User: Which surface does this 63-residue minibinder cover on its target, a putative pre-16S rRNA nuclease from bacteria?

Target: MRILGIDYGDKKIGLAFGETSARVAVPLDVIRNEGAVTIEALIRRIQEEDIDQVVVGVPLPQGNHSSVQLEKTRDFIAMLAQIVSIPVVEEDESFTSVESVRLQQEFHAQADEDALAAMLIVQSYIDQL

Starting binder: NEPSKDGIRWLLRAARRFARRIGDEEGVRMIEEMLAKLSRTPALEILDFVKFMFRHLTRIVLQ

The two are predicted to dock like this:
Amino acid sequence: MRILGIDYGDKKIGLAFGETSARVAVPLDVIRNEGAVTIEALIRRIQEEDIDQVVVGVPLPQGNHSSVQLEKTRDFIAMLAQIVSIPVVEEDESFTSVESVRLQQEFHAQADEDALAAMLIVQSYIDQL
Amino acid sequence: NEPSKDGIRWLLRAARRFARRIGDEEGVRMIEEMLAKLSRTPALEILDFVKFMFRHLTRIVLQ
Repeated sequence: MRILGIDYGDKKIGLAFGETSARVAVPLDVIRNEGAVTIEALIRRIQEEDIDQVVVGVPLPQGNHSSVQLEKTRDFIAMLAQIVSIPVVEEDESFTSVESVRLQQEFHAQADEDALAAMLIVQSYIDQL
Repeated sequence: NEPSKDGIRWLLRAARRFARRIGDEEGVRMIEEMLAKLSRTPALEILDFVKFMFRHLTRIVLQ
């Protein structure tokens, strides 16, 4: 089963691929978030790569965490799910290691690390299957 | 229990694209060598290589 992993952000989106028979994820790319144009590009990628499932990381609330990013991420998930015929699932980022959360916060300054964040999201999901 | 070689090839092509993006020429070379011999390489050896490449690419990005 081919998985597209997404680390959704306001300005940048990290992408990764996962394959369930191999039980491994790899980083793919970082793209700019340009709203509807970006969603259309993701839909085309999903079809071209024969993606079976999309996994989107969600920053679930932990004490003082802001819910604004969670709301934006779920709006994105809802929009994508309305268009694609494959499952779009959430993966809780709050229990990826503290290191992963810290790296995601720093990765906005280093664009390539958003793809590593997406890969960690997919790897966490695959490990639970 | 055996991983799909088609699925692994797909992952390796993605990792190669990312290695090129980050300028890891050695990573690209190693991936291309594995792609060239994929059909004649045991599945467990390929899987070990994919796990190695993940750690290698992560180290380069985070340094």

Expert: The binder's first and third helices cover a largely hydrophobic patch of strands and neighboring helices, rimmed by charged residues. Every structure and outcome here comes from prediction, not from measurement.

User: What happens with D6E and W10F?

Expert: In the first helix, Asp6 grazes target Arg2, while Trp10 rests against target Arg2, Phe17, Glu19 and Ile51 and hydrogen-bonds to Glu49. The mutant ranks about level with the start, which is kept. Glu6 stays peripheral, and Phe10 preserves the packing without the hydrogen bond, suggesting that the ring matters more.

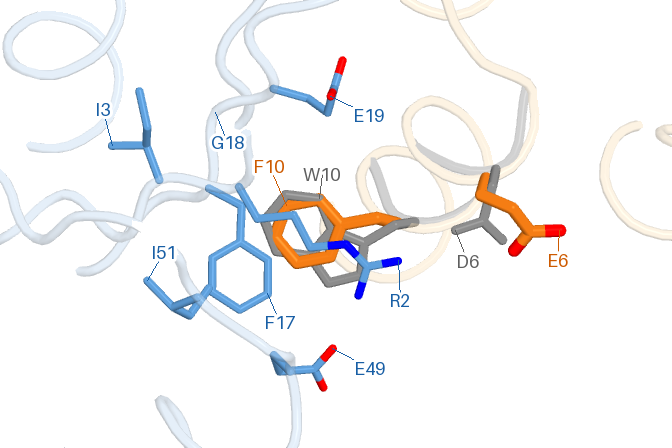
W10F and D6E near target Arg2, Phe17 and Glu49, with old side chains gray, new ones orange and target residues blue. Here and below, any dashes link polar atoms that lie close in one sampled model; some don't hold up in repeat predictions, and the text doesn't count them.

User: And L11H with I22K?

Expert: Leu11 sits on target Phe17, Gly18, Glu19 and Val26, and Ile22 meets target Asp112. The pair scores far below the start and is dropped. No reliable pose emerges. Burying polar histidine on hydrophobic strands may be costly, though either mutation could be responsible.

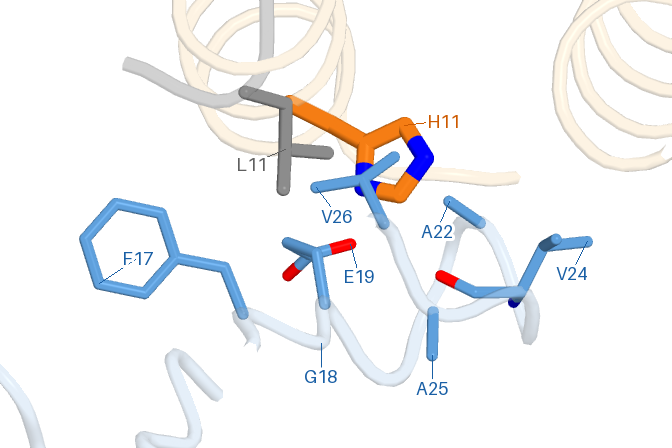
L11H beside target Phe17, Gly18, Glu19 and Val26.

User: What about W10F with R17E?

Expert: Trp10 has the contacts described earlier. Binder Arg17 touches target Leu28 and pairs with Asp29, but lies near the target's positive Arg45. This mutant comes out ahead in the prediction and becomes the best design so far. Phe10 retains the packing, while Glu17 forms a salt bridge with target Arg45, despite nearby Asp29. Since W10F made little difference alongside D6E, the charge reversal may explain the gain, but it is not tested alone.

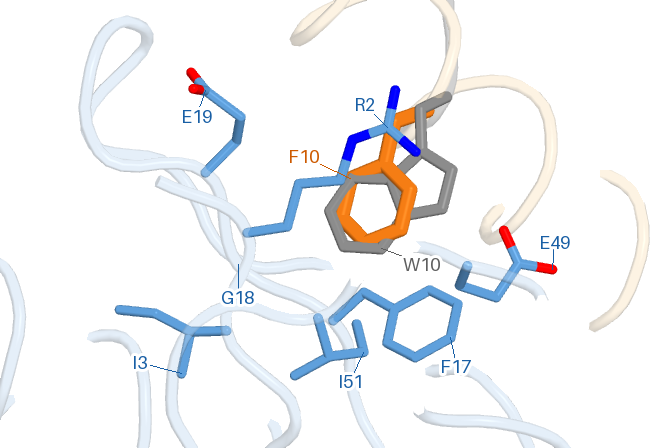
W10F among target Arg2, Phe17, Glu19 and Ile51.

User: How do A14L and V50S fare?

Expert: Ala14 lies against target Phe17, and Val50, in the third helix, brushes target Val24 and Val26. The combination is computed to be unfavorable and is discarded. Leu14 still meets target Phe17, but Ser50 has no stable partner, and binder Phe18 leaves target Ala115. The larger leucine may nudge the helix outward.

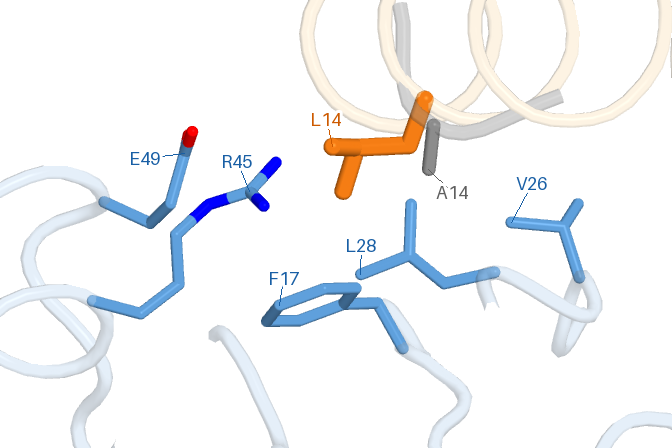
A14L near target Phe17, Val26 and Leu28.

User: What do F18H and V61I do?

Expert: Phe18 covers target Pro27, Leu28, Asp112 and Ala115, and Val61 meets target Asp112, Glu113 and Leu116. The ranking hardly moves, so neither is kept. The pose shifts, putting His18 on target Pro27, Leu28 and Ala111, and Ile61 on target Leu103 and Leu120. New contacts may offset the lost salt bridge between binder Arg21 and target Asp112.

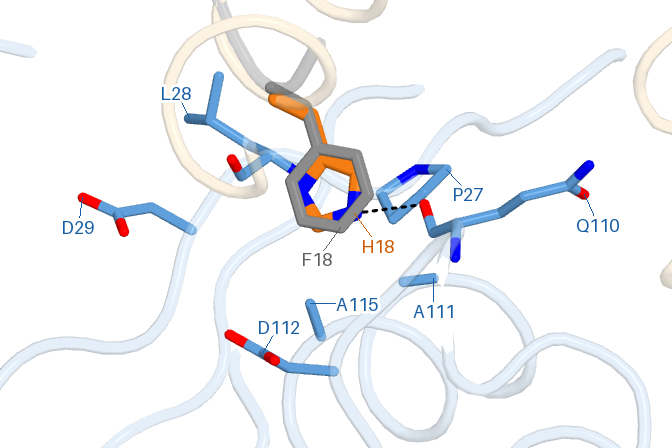
F18H beside target Pro27, Leu28 and Ala111.

User: And F18M with L62Y?

Expert: Phe18 covers that same patch, while Leu62 touches target Leu103, Phe107, Glu113 and Leu116. This scores about even with the best design so far, which stays. Met18 only skims target Pro27 and Leu28. Tyr62 perhaps compensates, contacting target Gln110 and hydrogen-bonding to the Asp112 backbone.

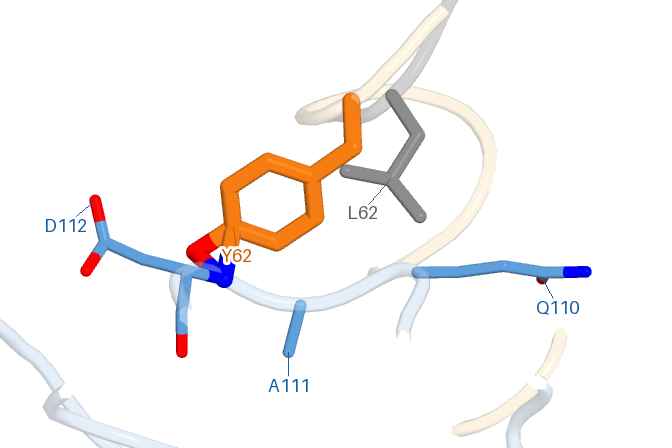
L62Y near target Gln110 and Asp112, with the old binder laid onto the new pose.

User: What about A14G and K51E?

Expert: Ala14 contacts target Phe17, and Lys51 leans on target Val24. The result is a predicted gain, and both mutations carry forward. Gly14 only grazes the strands and Glu51 lacks a steady contact, but binder Leu11, Ala15 and Val50 now meet target Phe17, Val26 and Val24, respectively. Glycine usually costs helix stability, yet here it may allow a closer fit. Its share cannot be separated from that of K51E.

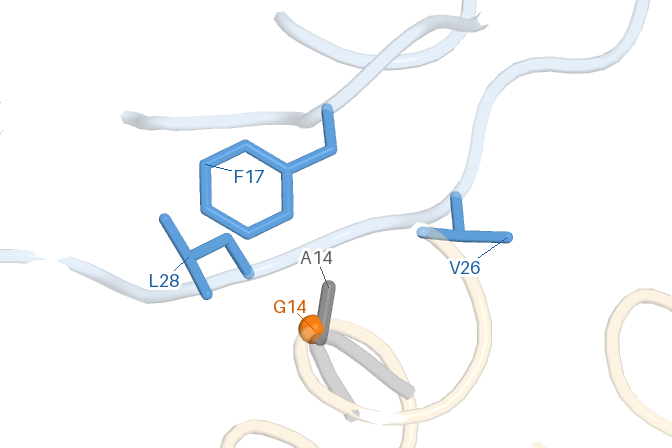
A14G facing target Phe17, Val26 and Leu28.

User: How about L11E with R13A?

Expert: Leu11 lies across target Phe17, Gly18, Glu19 and Val26, and Arg13 pairs with target Glu49 near Arg2. The mutant ranks far lower and is set aside. Its placement is uncertain, but burying a charge while removing a salt bridge is a plausible cause.

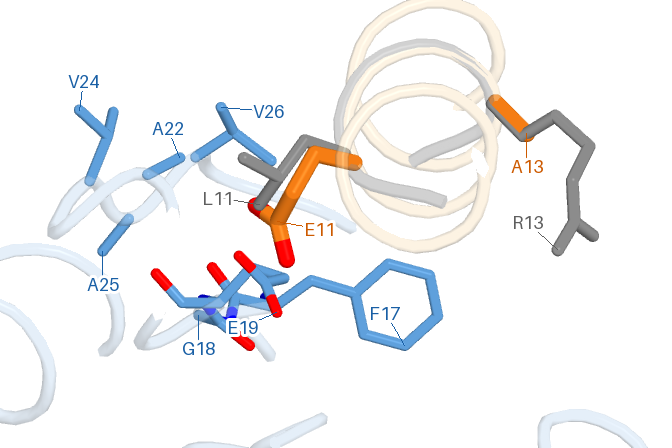
L11E and R13A laid onto the earlier design's pose, with target Phe17, Glu19 and Val26.

User: What comes of I8W and F54Y?

Expert: Ile8 brushes target Ala22, and Phe54 rests on target Met119. The prediction is essentially unchanged, and neither is adopted. Trp8 reaches target Ala22 and Val24, and Tyr54 stays on Met119. Binder Ser4 loses its backbone hydrogen bond to target Ser21, possibly canceling the added packing.

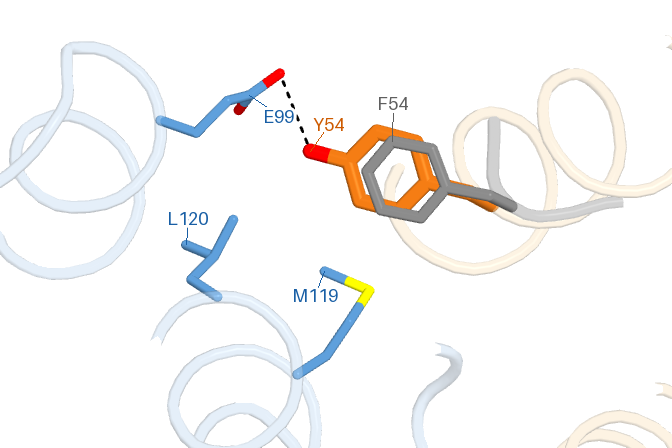
F54Y near target Met119 and Leu120.

User: And F10V with F18V?

Expert: Phe10 contacts target Arg2, Phe17, Glu19 and Ile51, while Phe18 contacts target Pro27, Leu28 and Ala115. A large predicted loss follows, so both rings stay. There is no dependable pose. Valine, short and poorly suited to helices, probably cannot fill the space the rings leave.

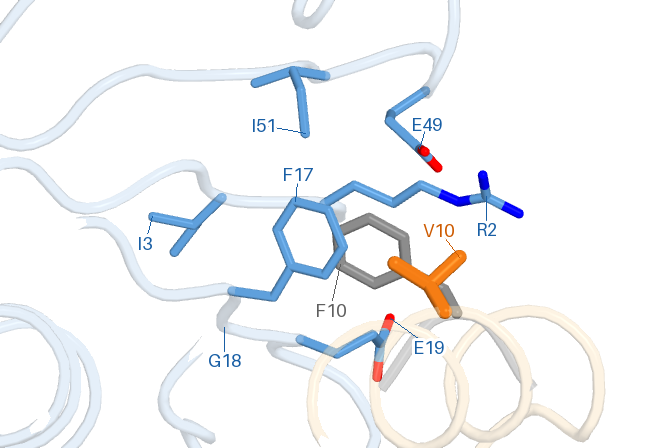
F10V laid onto the earlier design's pose, near target Arg2, Phe17 and Ile51.

User: What about I8V with F10E?

Expert: Ile8 lightly touches target Ala22, and Phe10 occupies the site by target Phe17 and Ile51. The pair is computed to be strongly unfavorable and is dropped. The binder cannot be placed reliably, perhaps because glutamate brings charge to a hydrophobic site flanked by target Glu19 and Glu49.

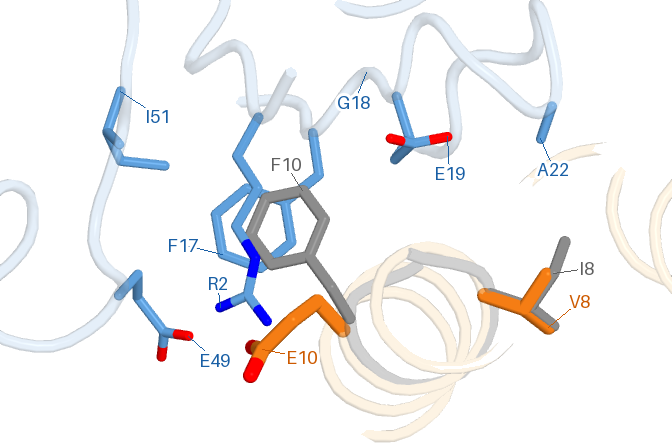
F10E and I8V laid onto the earlier design's pose, near target Phe17, Ala22 and Ile51.

User: What does G14K do?

Expert: Gly14 skims target Phe17, Val26, Pro27 and Leu28. Lysine comes out far behind in the prediction, so glycine remains. No convincing pose forms, and the likely reason is that a long, charged side chain cannot fit where the helix approaches the strands.

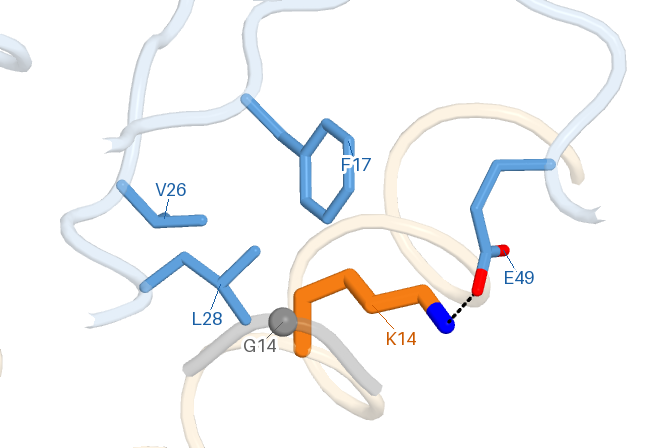
G14K facing target Phe17, Val26 and Leu28.

User: And F10M with R21E?

Expert: Phe10 sits by target Phe17 and Ile51. Arg21 forms salt bridges with target Asp29 and Asp112 and a hydrogen bond to the Val30 backbone. The mutant scores far below the best design so far and is discarded. Its pose is unresolved. Glutamate would probably repel both aspartates, although losing the ring may also contribute.

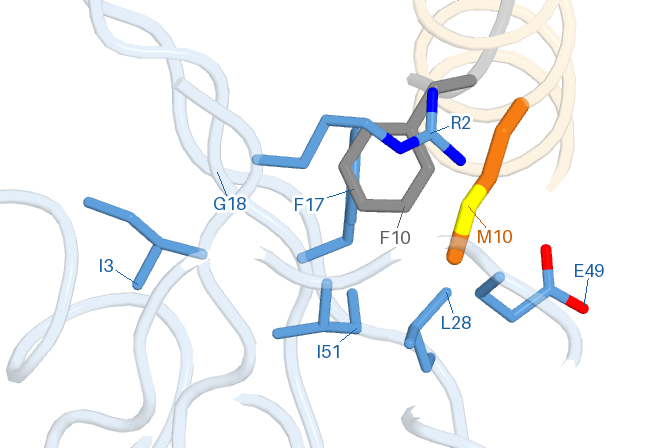
F10M among target Arg2, Phe17 and Ile51.

User: How does L62K fare?

Expert: Leu62 touches target Phe107 in the current design. Lysine ranks about the same and is not retained. It keeps that contact and adds a salt bridge to target Glu106, which may be too exposed to water to add much.

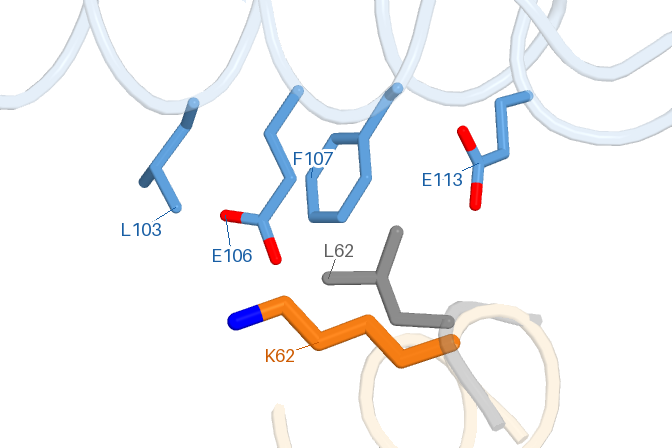
L62K beside target Glu106 and Phe107.

User: What about F10K with F54V?

Expert: Phe10 lies against target Arg2, Phe17, Glu19 and Ile51, and Phe54 against target Met119. Together the mutations bring a large predicted loss, and the design stays as it was. Lys10 pairs with target Asp50, but leaves Ile51 and sits near positive Arg2, while binder Arg13 loses its bridge to target Glu49. Val54 still touches Met119. The disruption around binder position 10 is a plausible cause.

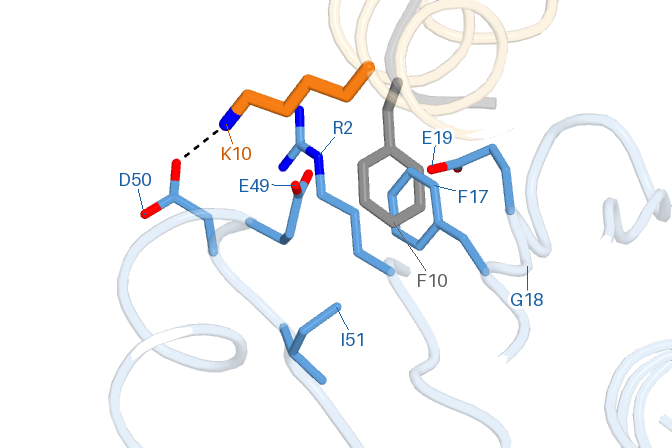
F10K near target Arg2, Phe17 and Asp50.

User: And F54V alone?

Expert: Phe54 again starts on target Met119. This mutation is computed to be favorable and joins the best design so far. Val54 contacts target Val26 as well as Met119, while binder Leu47 and Thr58 reach target Val24 and Leu116, respectively. The smaller side chain may let the third helix settle closer. This also points to F10K as the source of the previous loss.

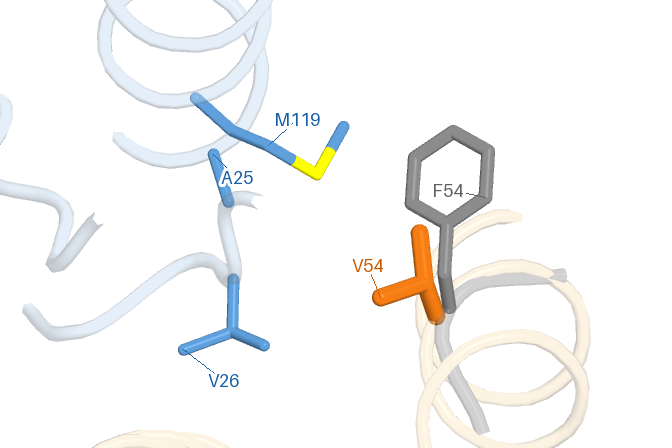
F54V beside target Val26 and Met119.

User: What happens with A15Y?

Expert: Ala15 rests on target Val26. The mutant ranks lower, so alanine stays. Tyr15 touches target Val26 and Pro27, but binder Val54, Thr58 and Val61 lose contact with target Val26, Leu116 and Asp112, respectively. The ring seems to wedge the third helix away.

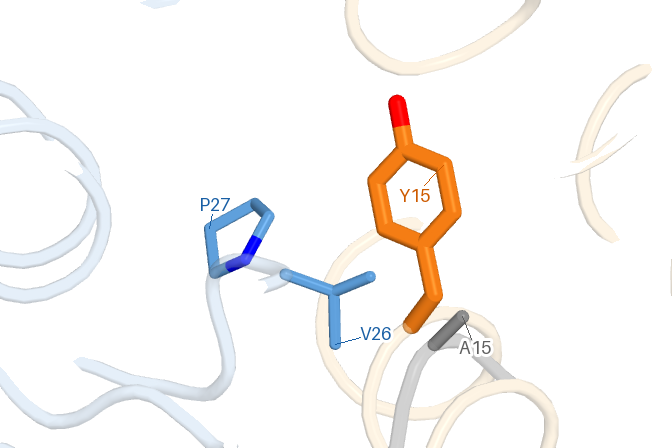
A15Y against target Val26 and Pro27.

User: And L62R?

Expert: Leu62 now lies on target Glu113 and Leu116. The prediction shows no clear change, and leucine is kept. Arg62 pairs with target Glu106 and touches Phe107, apparently trading one set of contacts for a comparable one.

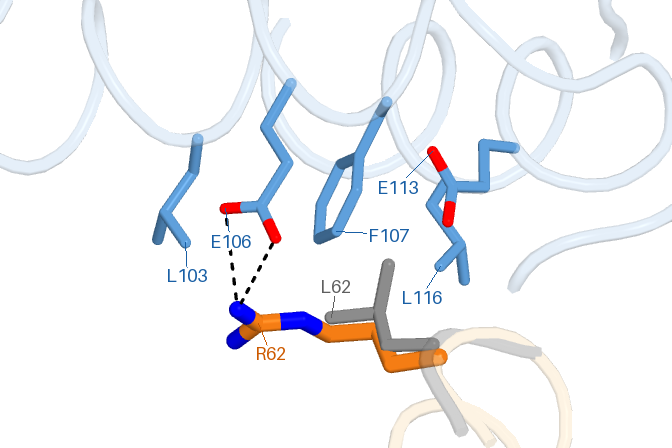
L62R near target Glu106, Phe107 and Glu113.

User: Which design ranks highest overall, and what does this target want?

Expert: The design carrying W10F, A14G, R17E, K51E and F54V scores far above the start, with a confidently predicted interface.

Its sequence: NEPSKDGIRFLLRGAREFARRIGDEEGVRMIEEMLAKLSRTPALEILDFVEFMVRHLTRIVLQ

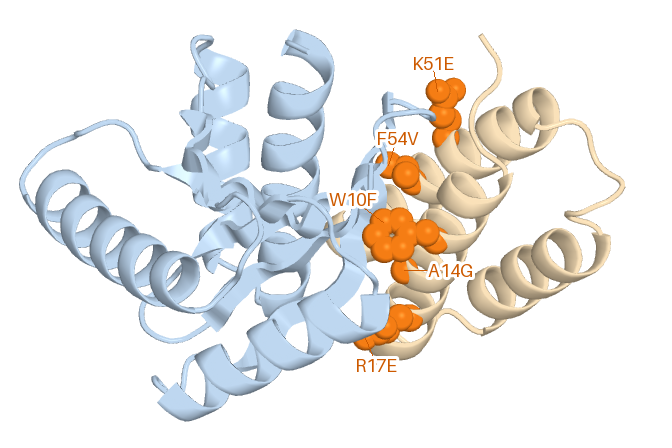
The whole final complex, with the target pale blue, the binder pale orange and side chains that differ from the start as orange spheres.

The predictions favor a first helix that lays hydrophobic side chains on the target's strands: an aromatic ring at binder position 10, leucine at 11 and phenylalanine at 18, where histidine and methionine are tolerated in paired mutants. Small residues are preferred at 14 and 15. Around the rim, the favored design pairs binder Arg13 with target Glu49, Glu17 with target Arg45, and Arg21 with target Asp29 and Asp112.

On the binder's third helix, the predictions prefer compact valine to phenylalanine at 54, while 62 accepts varied side chains. They argue against charge at 10, 11 or 14, bulk at 14 or 15, and an acid at 21, though several of these warnings rest on paired mutations.